The starting design is a 65-residue minibinder whose two helices lie across the β-strands of its target, a lipid A deacylase from Comamonadaceae. All structures and binding outcomes here are computed rather than measured.

Target sequence: MKTHRSAPLGAAVFAGVLGLLGAPAHAFEDSARGFYLEGGHAPHGDKGGTDSATVGVTLPWSPRQPVHEGALTSYWDLFASQWHAPALGSGSRNYTQIGAIYTWRYRFDGGSSPWFAEGGVGGTVMDHIYRTPDRTFSTAFQFTEVLGVGRSFGENGKHDLTLRLQHFSNAGIKKPNPGENFVRVRYTYHF

Starting design: DRTPEERRVRRRTLGLLLLVVVLFFYSFKHDDNPDDTPEDAERHRRIMKGMHAVFFAVIGLNLAQ

Predicted starting complex, target first:
């Protein structure tokens, strides 16, 4: 009989979470539309950086979607995001951003794995010029690039949990162009 | 991969994912980099603009299918 007392509590909780995330799905819903919630953080300066909360929809778009097994898919990601950042001087300021990202997803093991990687490129617009004590954008428009790894779970793989790294930059079209980088966690439900 | 066509699509998609990685870190390194000379900074801006143009062209070709 295996005794649970030999494992640290943190390890047991971590293994339990991985076990739930490891449950195999029957089929994956990469070709179904989705709705998502996403939170993230961009560390910078001594003021604690910028936090974000995002809602969005994923709309499958794969001209070669029936490339058998479903390993290779693509989708439009349309979103609205709220950024909460340090203000100049003291306090904080909120910014509203909307954007569209075209994303390519590869599901490992020829499409049979619950794990996937994805990457995308898109454009965004903010309602105000982003200004914080340690960085200032010069344009309301920003290109964005995203890289992510994630896992599908639940019945028919309808749920995704994705860890994302996302970069924003105007590519030097106008200066200053310091960029911004988020680490984000996304939960997606496919319907 | 079952066919040569499927293998080609997989290779292209994985290649595009790798290029996103390259663009991500290139932009991260060269967005307003104080170590760049003005001449190098201008070259990096042209490269960043070109890489974005390539991705939007690829996106446009996908829409035309």
């Amino acid at each position: 009989m295996k005794t649970h007392r030999s494992a640290p509590l943190g390890a047991a909780v971590f293994a339990g979470v991985l076990g739930l995330l490891g449950a195999p799905a029957h089929a994956f819903e990469d070709s179904a539309r989705g709705f998502y919630l996403e939170g993230g953080h961009a560390p910078h300066g001594d003021k604690g950086g910028t936090d974000s909360a995002t809602v969005g929809v994923t709309l499958p778009w794969s001209p070669r979607q029936p490339v058998h097994e479903g390993a290779l898919t693509s989708y439009w990601d349309l979103f609205a995001s709220q950024w909460h950042a340090p203000a100049l001087g003291s306090g904080s300021r909120n910014y509203t951003q909307i954007g569209a990202i075209y994303t390519w997803r590869y599901r490992f093991d020829g499409g049979s794995s619950p794990w996937f990687a994805e990457g995308g490129v898109g454009g965004t617009v903010m309602d105000h010029i982003y200004r914080t004590p340690d960085r200032t954008f010069s344009t309301a428009f920003q290109f964005t690039e995203v890289l992510g790894v994630g896992r599908s779970f639940g019945e028919n793989g309808k749920h995704d949990l994705t860890l994302r790294l996302q970069h924003f930059s105007n590519a030097g079209i106008k200066k200053p162009n310091p960029g911004e980088n988020f680490v984000r966690v996304r939960y997606t439900y496919h319907f | 991969d079952r066919t040569p066509e499927e293998r080609r699509v997989r290779r292209r998609t994985l290649g595009l994912l790798l290029l996103v990685v390259v663009l991500f870190f290139y932009s991260f390194k060269h967005d307003d980099n104080p170590d760049d000379t003005p001449e190098d900074a201008e070259r990096h801006r042209r490269i960043m603009k070109g890489m974005h143009a390539v991705f939007f062209a690829v996106i446009g070709l996908n829409l035309a299918q």

The binder's first helix lays Leu17, Val20, Val21 and Phe24 along the strands. In the connecting loop, Asp31 and Asp32 form hydrogen bonds around target Asn177. The second helix runs back, bringing His52 to target Glu145, and Phe55 and Ile59 to an aromatic patch around target Trp104. Each candidate is made from the best design so far, called the reference, and compared with it.

## Candidate 1: Phe28 to Ile

Binder Phe28, late in the first helix, rests against target Asn181. The likely effect of replacing it with Ile is that predicted binding gets much stronger. Ile28 keeps that contact and also reaches target His167, suggesting that a compact, branched side chain fits here better than a ring. This candidate becomes the reference.

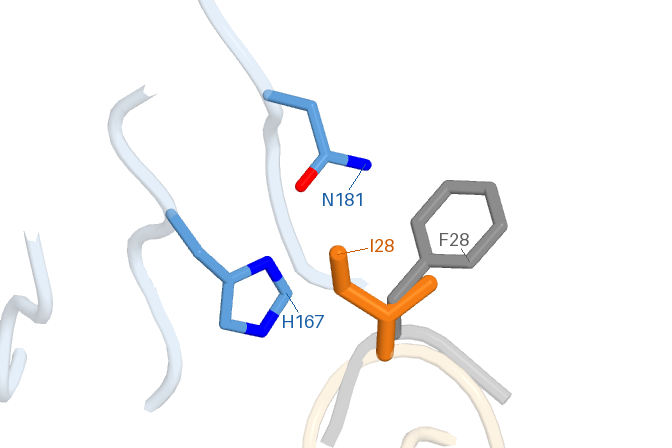
Phe28 to Ile beside target His167 and Asn181, with the old side chain gray, the new one orange and target residues blue. These views use one predicted model apiece and draw its polar contacts as dashes; the text goes by what most predictions agree on, which may be fewer bonds.

## Candidate 2: Arg10 to Ala, Phe55 to Leu

Binder Arg10 touches target Leu72, and Phe55 lies against target Trp104 and Val121. What this pair does, basically, is leave predicted binding as it was. Ala10 only grazes target Leu72, while Leu55 keeps both of the ring's partners, which may explain the tolerance. Neither replacement is kept.

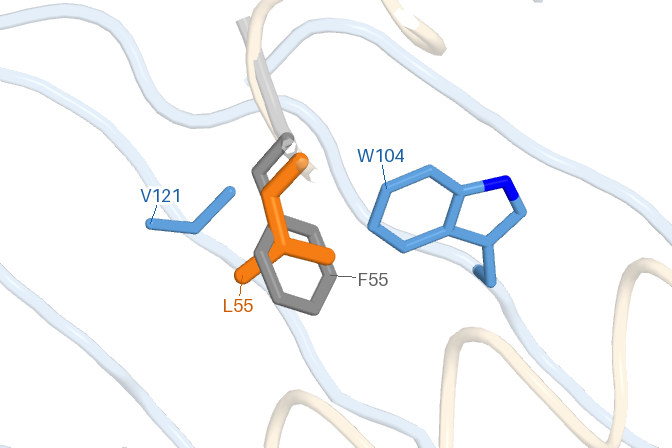
Phe55 to Leu beside target Trp104 and Val121.

## Candidate 3: Thr13 to Asn

Binder Thr13, in the first helix, contacts target Leu72 and Trp104. The flag on this replacement is that computed affinity stays about the same. Asn13 retains both neighbors and hydrogen-bonds to the tryptophan, but binder Arg10 and Leu14 lose contacts, perhaps offsetting the new bond. The reference stands.

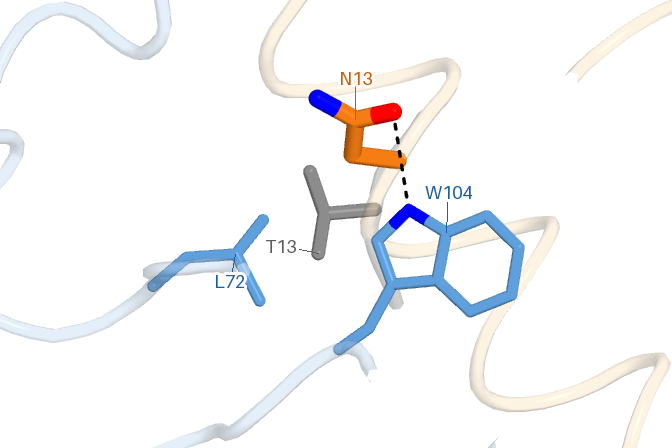
Thr13 to Asn beside target Leu72 and Trp104.

## Candidate 4: Glu6 to Arg, Leu14 to Val

In the reference, binder Glu6 has no steady partner, while Leu14 meets target Leu72 and Tyr106. The likely effect of these first-helix replacements is weaker predicted binding. Arg6 merely brushes target His68 and Glu69, and Val14 makes no lasting contact. Valine may be too short here, though the two effects cannot be separated.

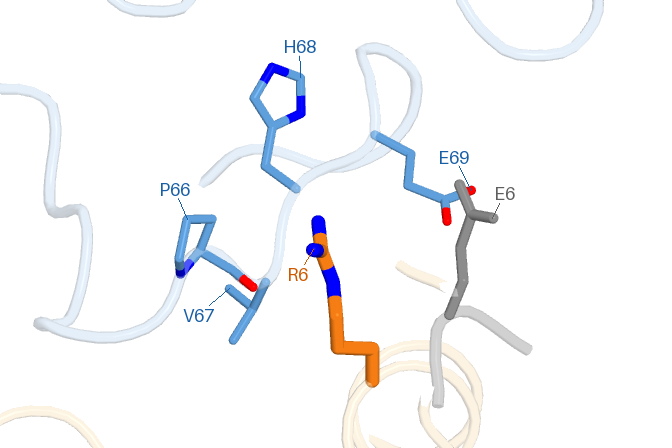
Glu6 to Arg near target Pro66, Val67, His68 and Glu69.

## Candidate 5: Asp32 to Ser

Binder Asp32 sits against target Asn177 and Pro178, hydrogen-bonding to the asparagine's backbone. What serine does in the prediction is reduce binding sharply. The hydrogen bonds survive, but packing against target Asn177 is lost, as is a bond from binder Arg45 to the backbone of target Gly172. Aspartate's shape or charge may matter, although these modest changes do not fully explain so large a drop.

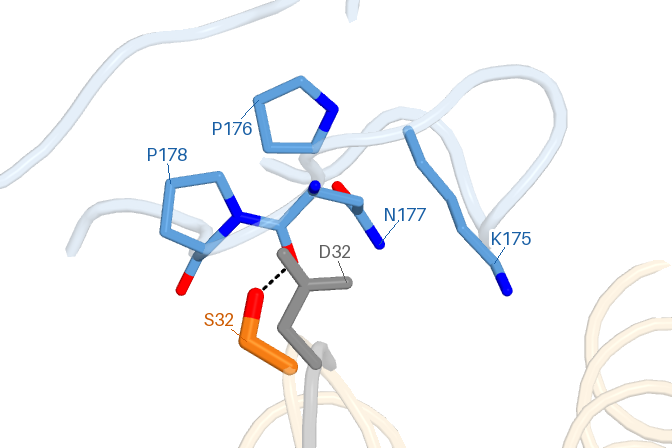
Asp32 to Ser beside the target loop from Lys175 to Pro178.

## Candidate 6: Ile28 to Thr, Phe55 to Trp

Binder Ile28 contacts target His167 and Asn181, and Phe55 contacts target Trp104 and Val121. The pair is flagged for a large predicted loss of affinity. Thr28 trades its packing for a hydrogen bond to target His167, while Trp55 keeps the same partners. Lost nonpolar contact at the first site or excess bulk at the second could be responsible.

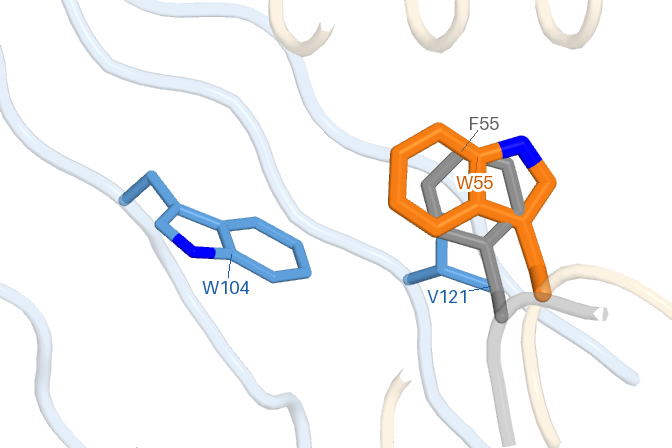
Phe55 to Trp beside target Trp104 and Val121.

## Candidate 7: Arg10 to Tyr, Asp31 to Ser

Binder Arg10 leans on target Leu72, and Asp31 hydrogen-bonds to target His167, Ser169 and Asn177. The likely effect of changing both is that modelled binding gets weaker. Tyr10 preserves the leucine contact, but Ser31 loses the hydrogen bonds. The loop replacement is the more plausible cause, since a short hydroxyl side chain cannot bridge partners as a carboxylate does.

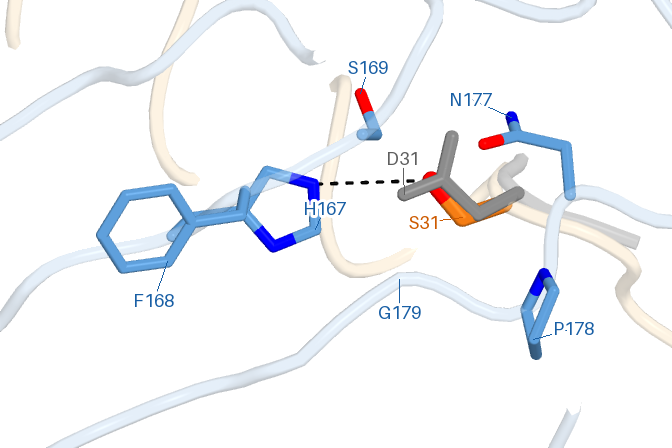
Asp31 to Ser among target residues including His167, Ser169 and Asn177.

## Candidate 8: Asp32 to Gln, Asn62 to Trp

Binder Asp32 holds target Asn177 and Pro178, while Asn62, late in the second helix, hydrogen-bonds to target Trp61 and Tyr102. In essence, these replacements greatly reduce predicted binding. Trp62 lies against target Pro63, Tyr102 and Trp104 and still bonds to the tyrosine, but Gln32 lets go of target Asn177. The added aromatic contact may be unable to make up for a loosened loop.

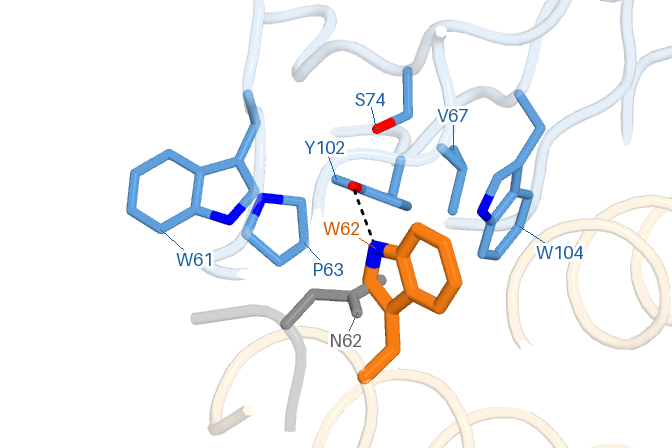
Asn62 to Trp among target residues including Trp61, Pro63, Tyr102 and Trp104.

## Candidate 9: Gln65 to Tyr

Gln65, the binder's last residue, touches target Pro63. The flag here reads: little or no expected effect on affinity. Tyr65 finds no steady partner, so the original contact probably contributes little, as is common at a mobile chain end. The reference still carries only Phe28 to Ile.

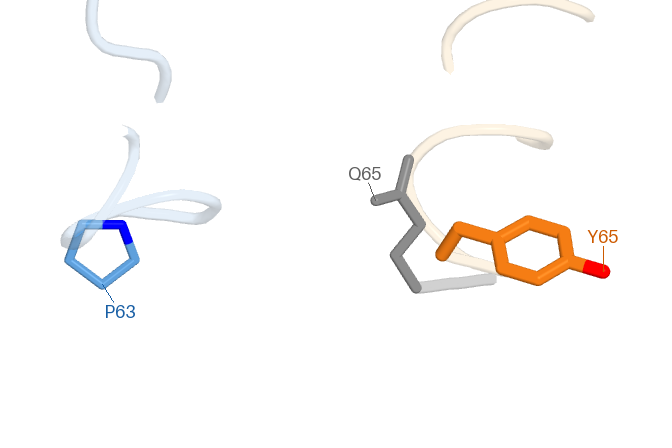
Binder Gln65 to Tyr near target Pro63.

## Candidate 10: Val9 to Pro, Phe24 to Trp

Binder Val9 has no stable contact in the reference, whereas Phe24 nestles among target Glu145, Leu147, Leu165, Gln166 and His167. The likely effect of the pair is much weaker predicted binding. The model cannot place this binder reliably, so new contacts cannot be read. Proline may disrupt the first helix, tryptophan may overfill the phenylalanine's site, or both.

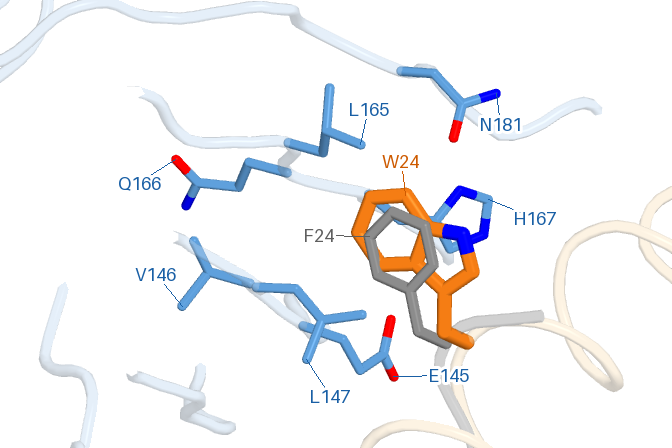
Phe24 to Trp with target residues including Glu145, Leu147, Leu165 and His167.

## Candidate 11: Glu6 to Thr, Asp32 to Leu

Binder Glu6 lacks a steady partner, and Asp32 engages target Asn177 and Pro178. What these replacements do, basically, is cut predicted binding severely. No trustworthy arrangement of the complex emerges. A nonpolar leucine in a polar loop site is the likelier culprit, given the result with serine, but there are no contacts to confirm this.

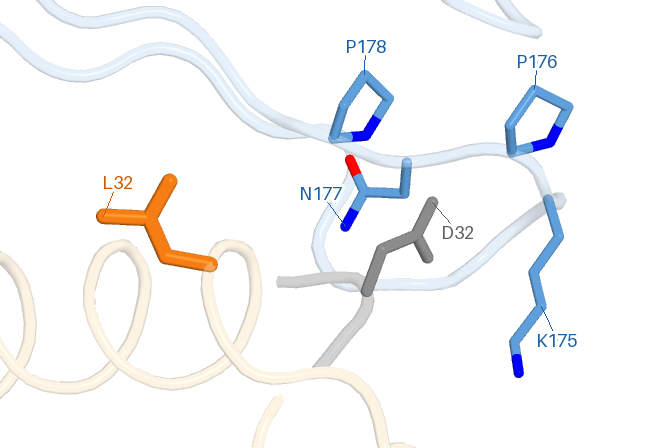
Asp32 to Leu near target Lys175 to Pro178, with the variant laid onto the earlier design's pose.

## Candidate 12: Arg10 to Ala, Thr13 to Asn

Binder Arg10 and Thr13, a helical turn apart, both touch target Leu72, and Thr13 also meets target Trp104. This combination is flagged for a predicted affinity gain. Ala10 now sits against target Gln65 and Val67, while Asn13 hydrogen-bonds to that glutamine and stays against the tryptophan. Binder Arg2 and Leu14 also pick up target Pro66 and Val67, respectively.

Neither replacement improves its earlier candidate, so they may cooperate, with the small alanine letting the helix settle where asparagine finds a new partner. Both enter the reference.

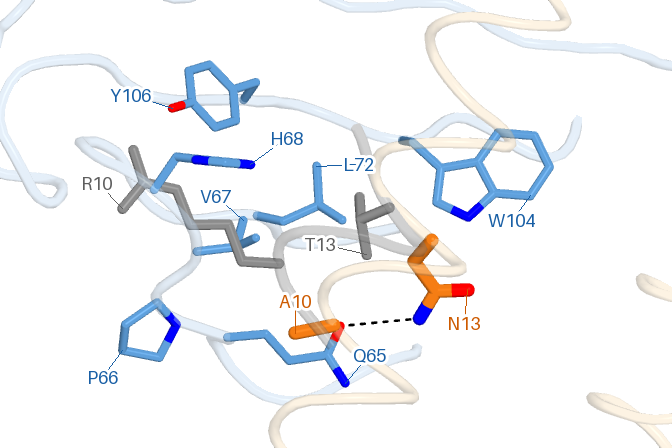
Arg10 to Ala and Thr13 to Asn with target residues including Gln65, Val67, Leu72 and Trp104.

## Candidate 13: Ile59 to Tyr, Asn62 to Val

In the second helix, binder Ile59 contacts target Trp76 and Tyr102, while Asn62 now only skims target Trp61 and Tyr102. The likely effect of replacing both is that predicted binding gets stronger. Tyr59 keeps the old partners, adds target Trp104 and Val121, and hydrogen-bonds to that valine's backbone. Val62 settles against target Trp61 and Tyr102. Together they seem to cover the aromatic patch more fully, and both are carried forward.

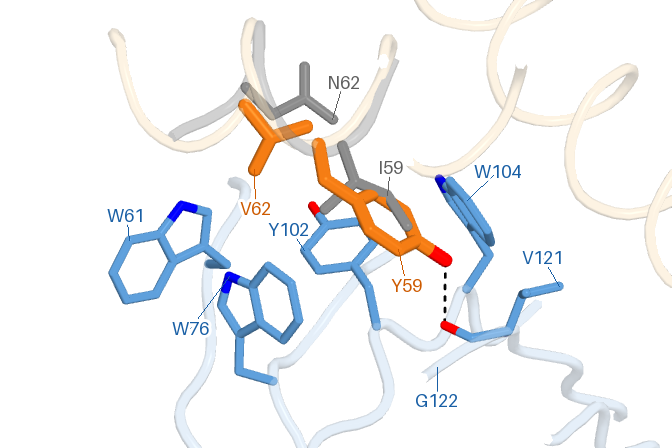
Ile59 to Tyr and Asn62 to Val with target residues including Trp61, Trp76, Tyr102, Trp104 and Val121.

## Candidate 14: Arg2 to Met, Phe55 to Leu

Binder Arg2, ahead of the first helix, touches target Pro66, and Phe55 spans target Trp104 and Val121. What this pair does is greatly reduce modelled binding. Met2 has no steady contact, Leu55 keeps only target Val121, and binder Asn13 shifts its hydrogen bond from target Gln65 to Trp104. Leu55 appears tolerated in candidate 2, so the loss may reflect Met2, the changed surroundings of Leu55, or both.

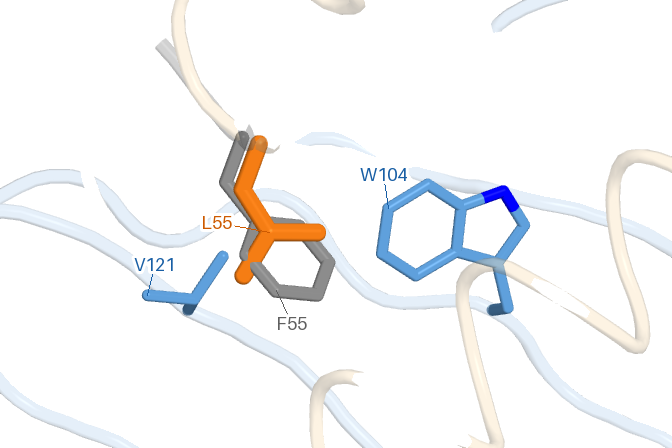
Phe55 to Leu next to target Trp104 and Val121.

## Candidate 15: Asp32 to Leu, Phe56 to Arg

Binder Asp32 grips target Asn177 and Pro178, while Phe56, in the second helix, covers target Gly122 and Phe143. The flag on these replacements is a steep predicted loss of affinity. The binder shifts, with Leu32 meeting target Pro43 and Arg56 bonding to the backbone of target Ala171. Giving up both a loop anchor and a ring over a flat, nonpolar surface probably destabilizes the original placement.

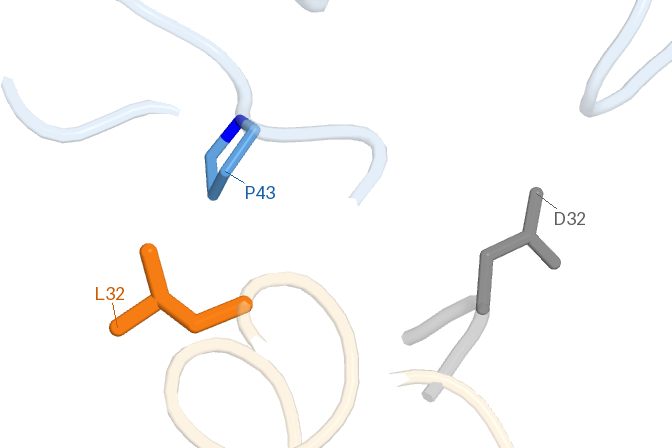
Asp32 to Leu near target Pro43, with the old binder laid onto the new pose.

## Candidate 16: Tyr59 to Ile

Binder Tyr59 touches target Trp76, Tyr102, Trp104 and Val121, and bonds to the valine's backbone. The likely effect of restoring isoleucine is that computed binding gets weaker. Ile59 reaches only target Trp104, and binder Val62 loses its packing too. This single replacement supports a contribution from tyrosine itself, plausibly through its reach and hydroxyl group. Tyr59 stays.

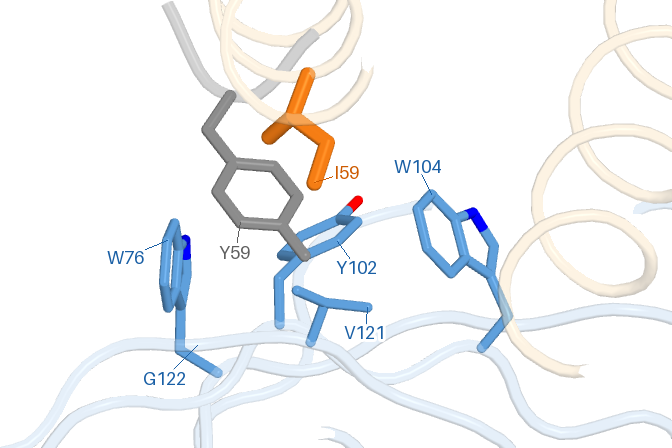
Tyr59 to Ile with target Trp76, Tyr102, Trp104, Val121 and Gly122.

## What this target wants

The best design overall is candidate 13, predicted to bind far better than the start. It carries Arg10 to Ala, Thr13 to Asn, Phe28 to Ile, Ile59 to Tyr and Asn62 to Val.

Final design: DRTPEERRVARRNLGLLLLVVVLFFYSIKHDDNPDDTPEDAERHRRIMKGMHAVFFAVYGLVLAQ

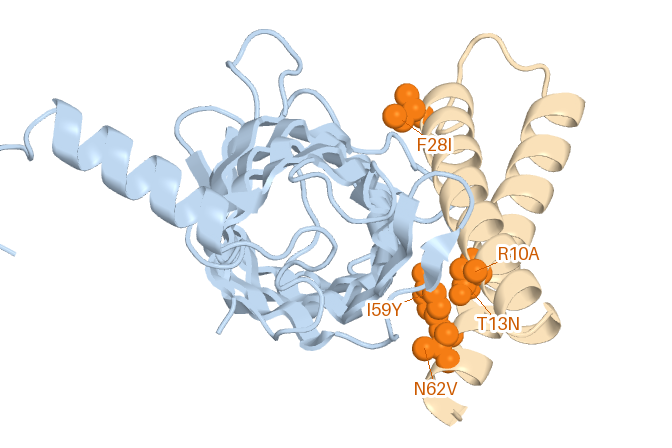
The final complex, with the target pale blue, the binder pale orange and side chains that differ from the start as orange spheres.

The predictions favor two largely nonpolar helical faces joined by a polar anchor. On the binder's first helix, they favor branched, nonpolar Ile28 against target His167 and Asn181, Phe24 beside target Leu147, and small Ala10 paired with Asn13 near target Gln65. In the loop, they favor aspartate at both 31 and 32, bonded around target Asn177. On the second helix, they favor rings at 55 and 56, and Tyr59 reaching across the aromatic patch to the backbone of target Val121, with Val62 alongside.

The clearest thing to avoid is replacing binder Asp32, since every candidate that does so has much weaker predicted binding. Proline in the first helix, shorter side chains at 14 or 31, a polar residue at 28, tryptophan at 24 or 55, a charge at 56, and Met2 with Leu55 also look unfavorable, although these warnings rest on paired replacements.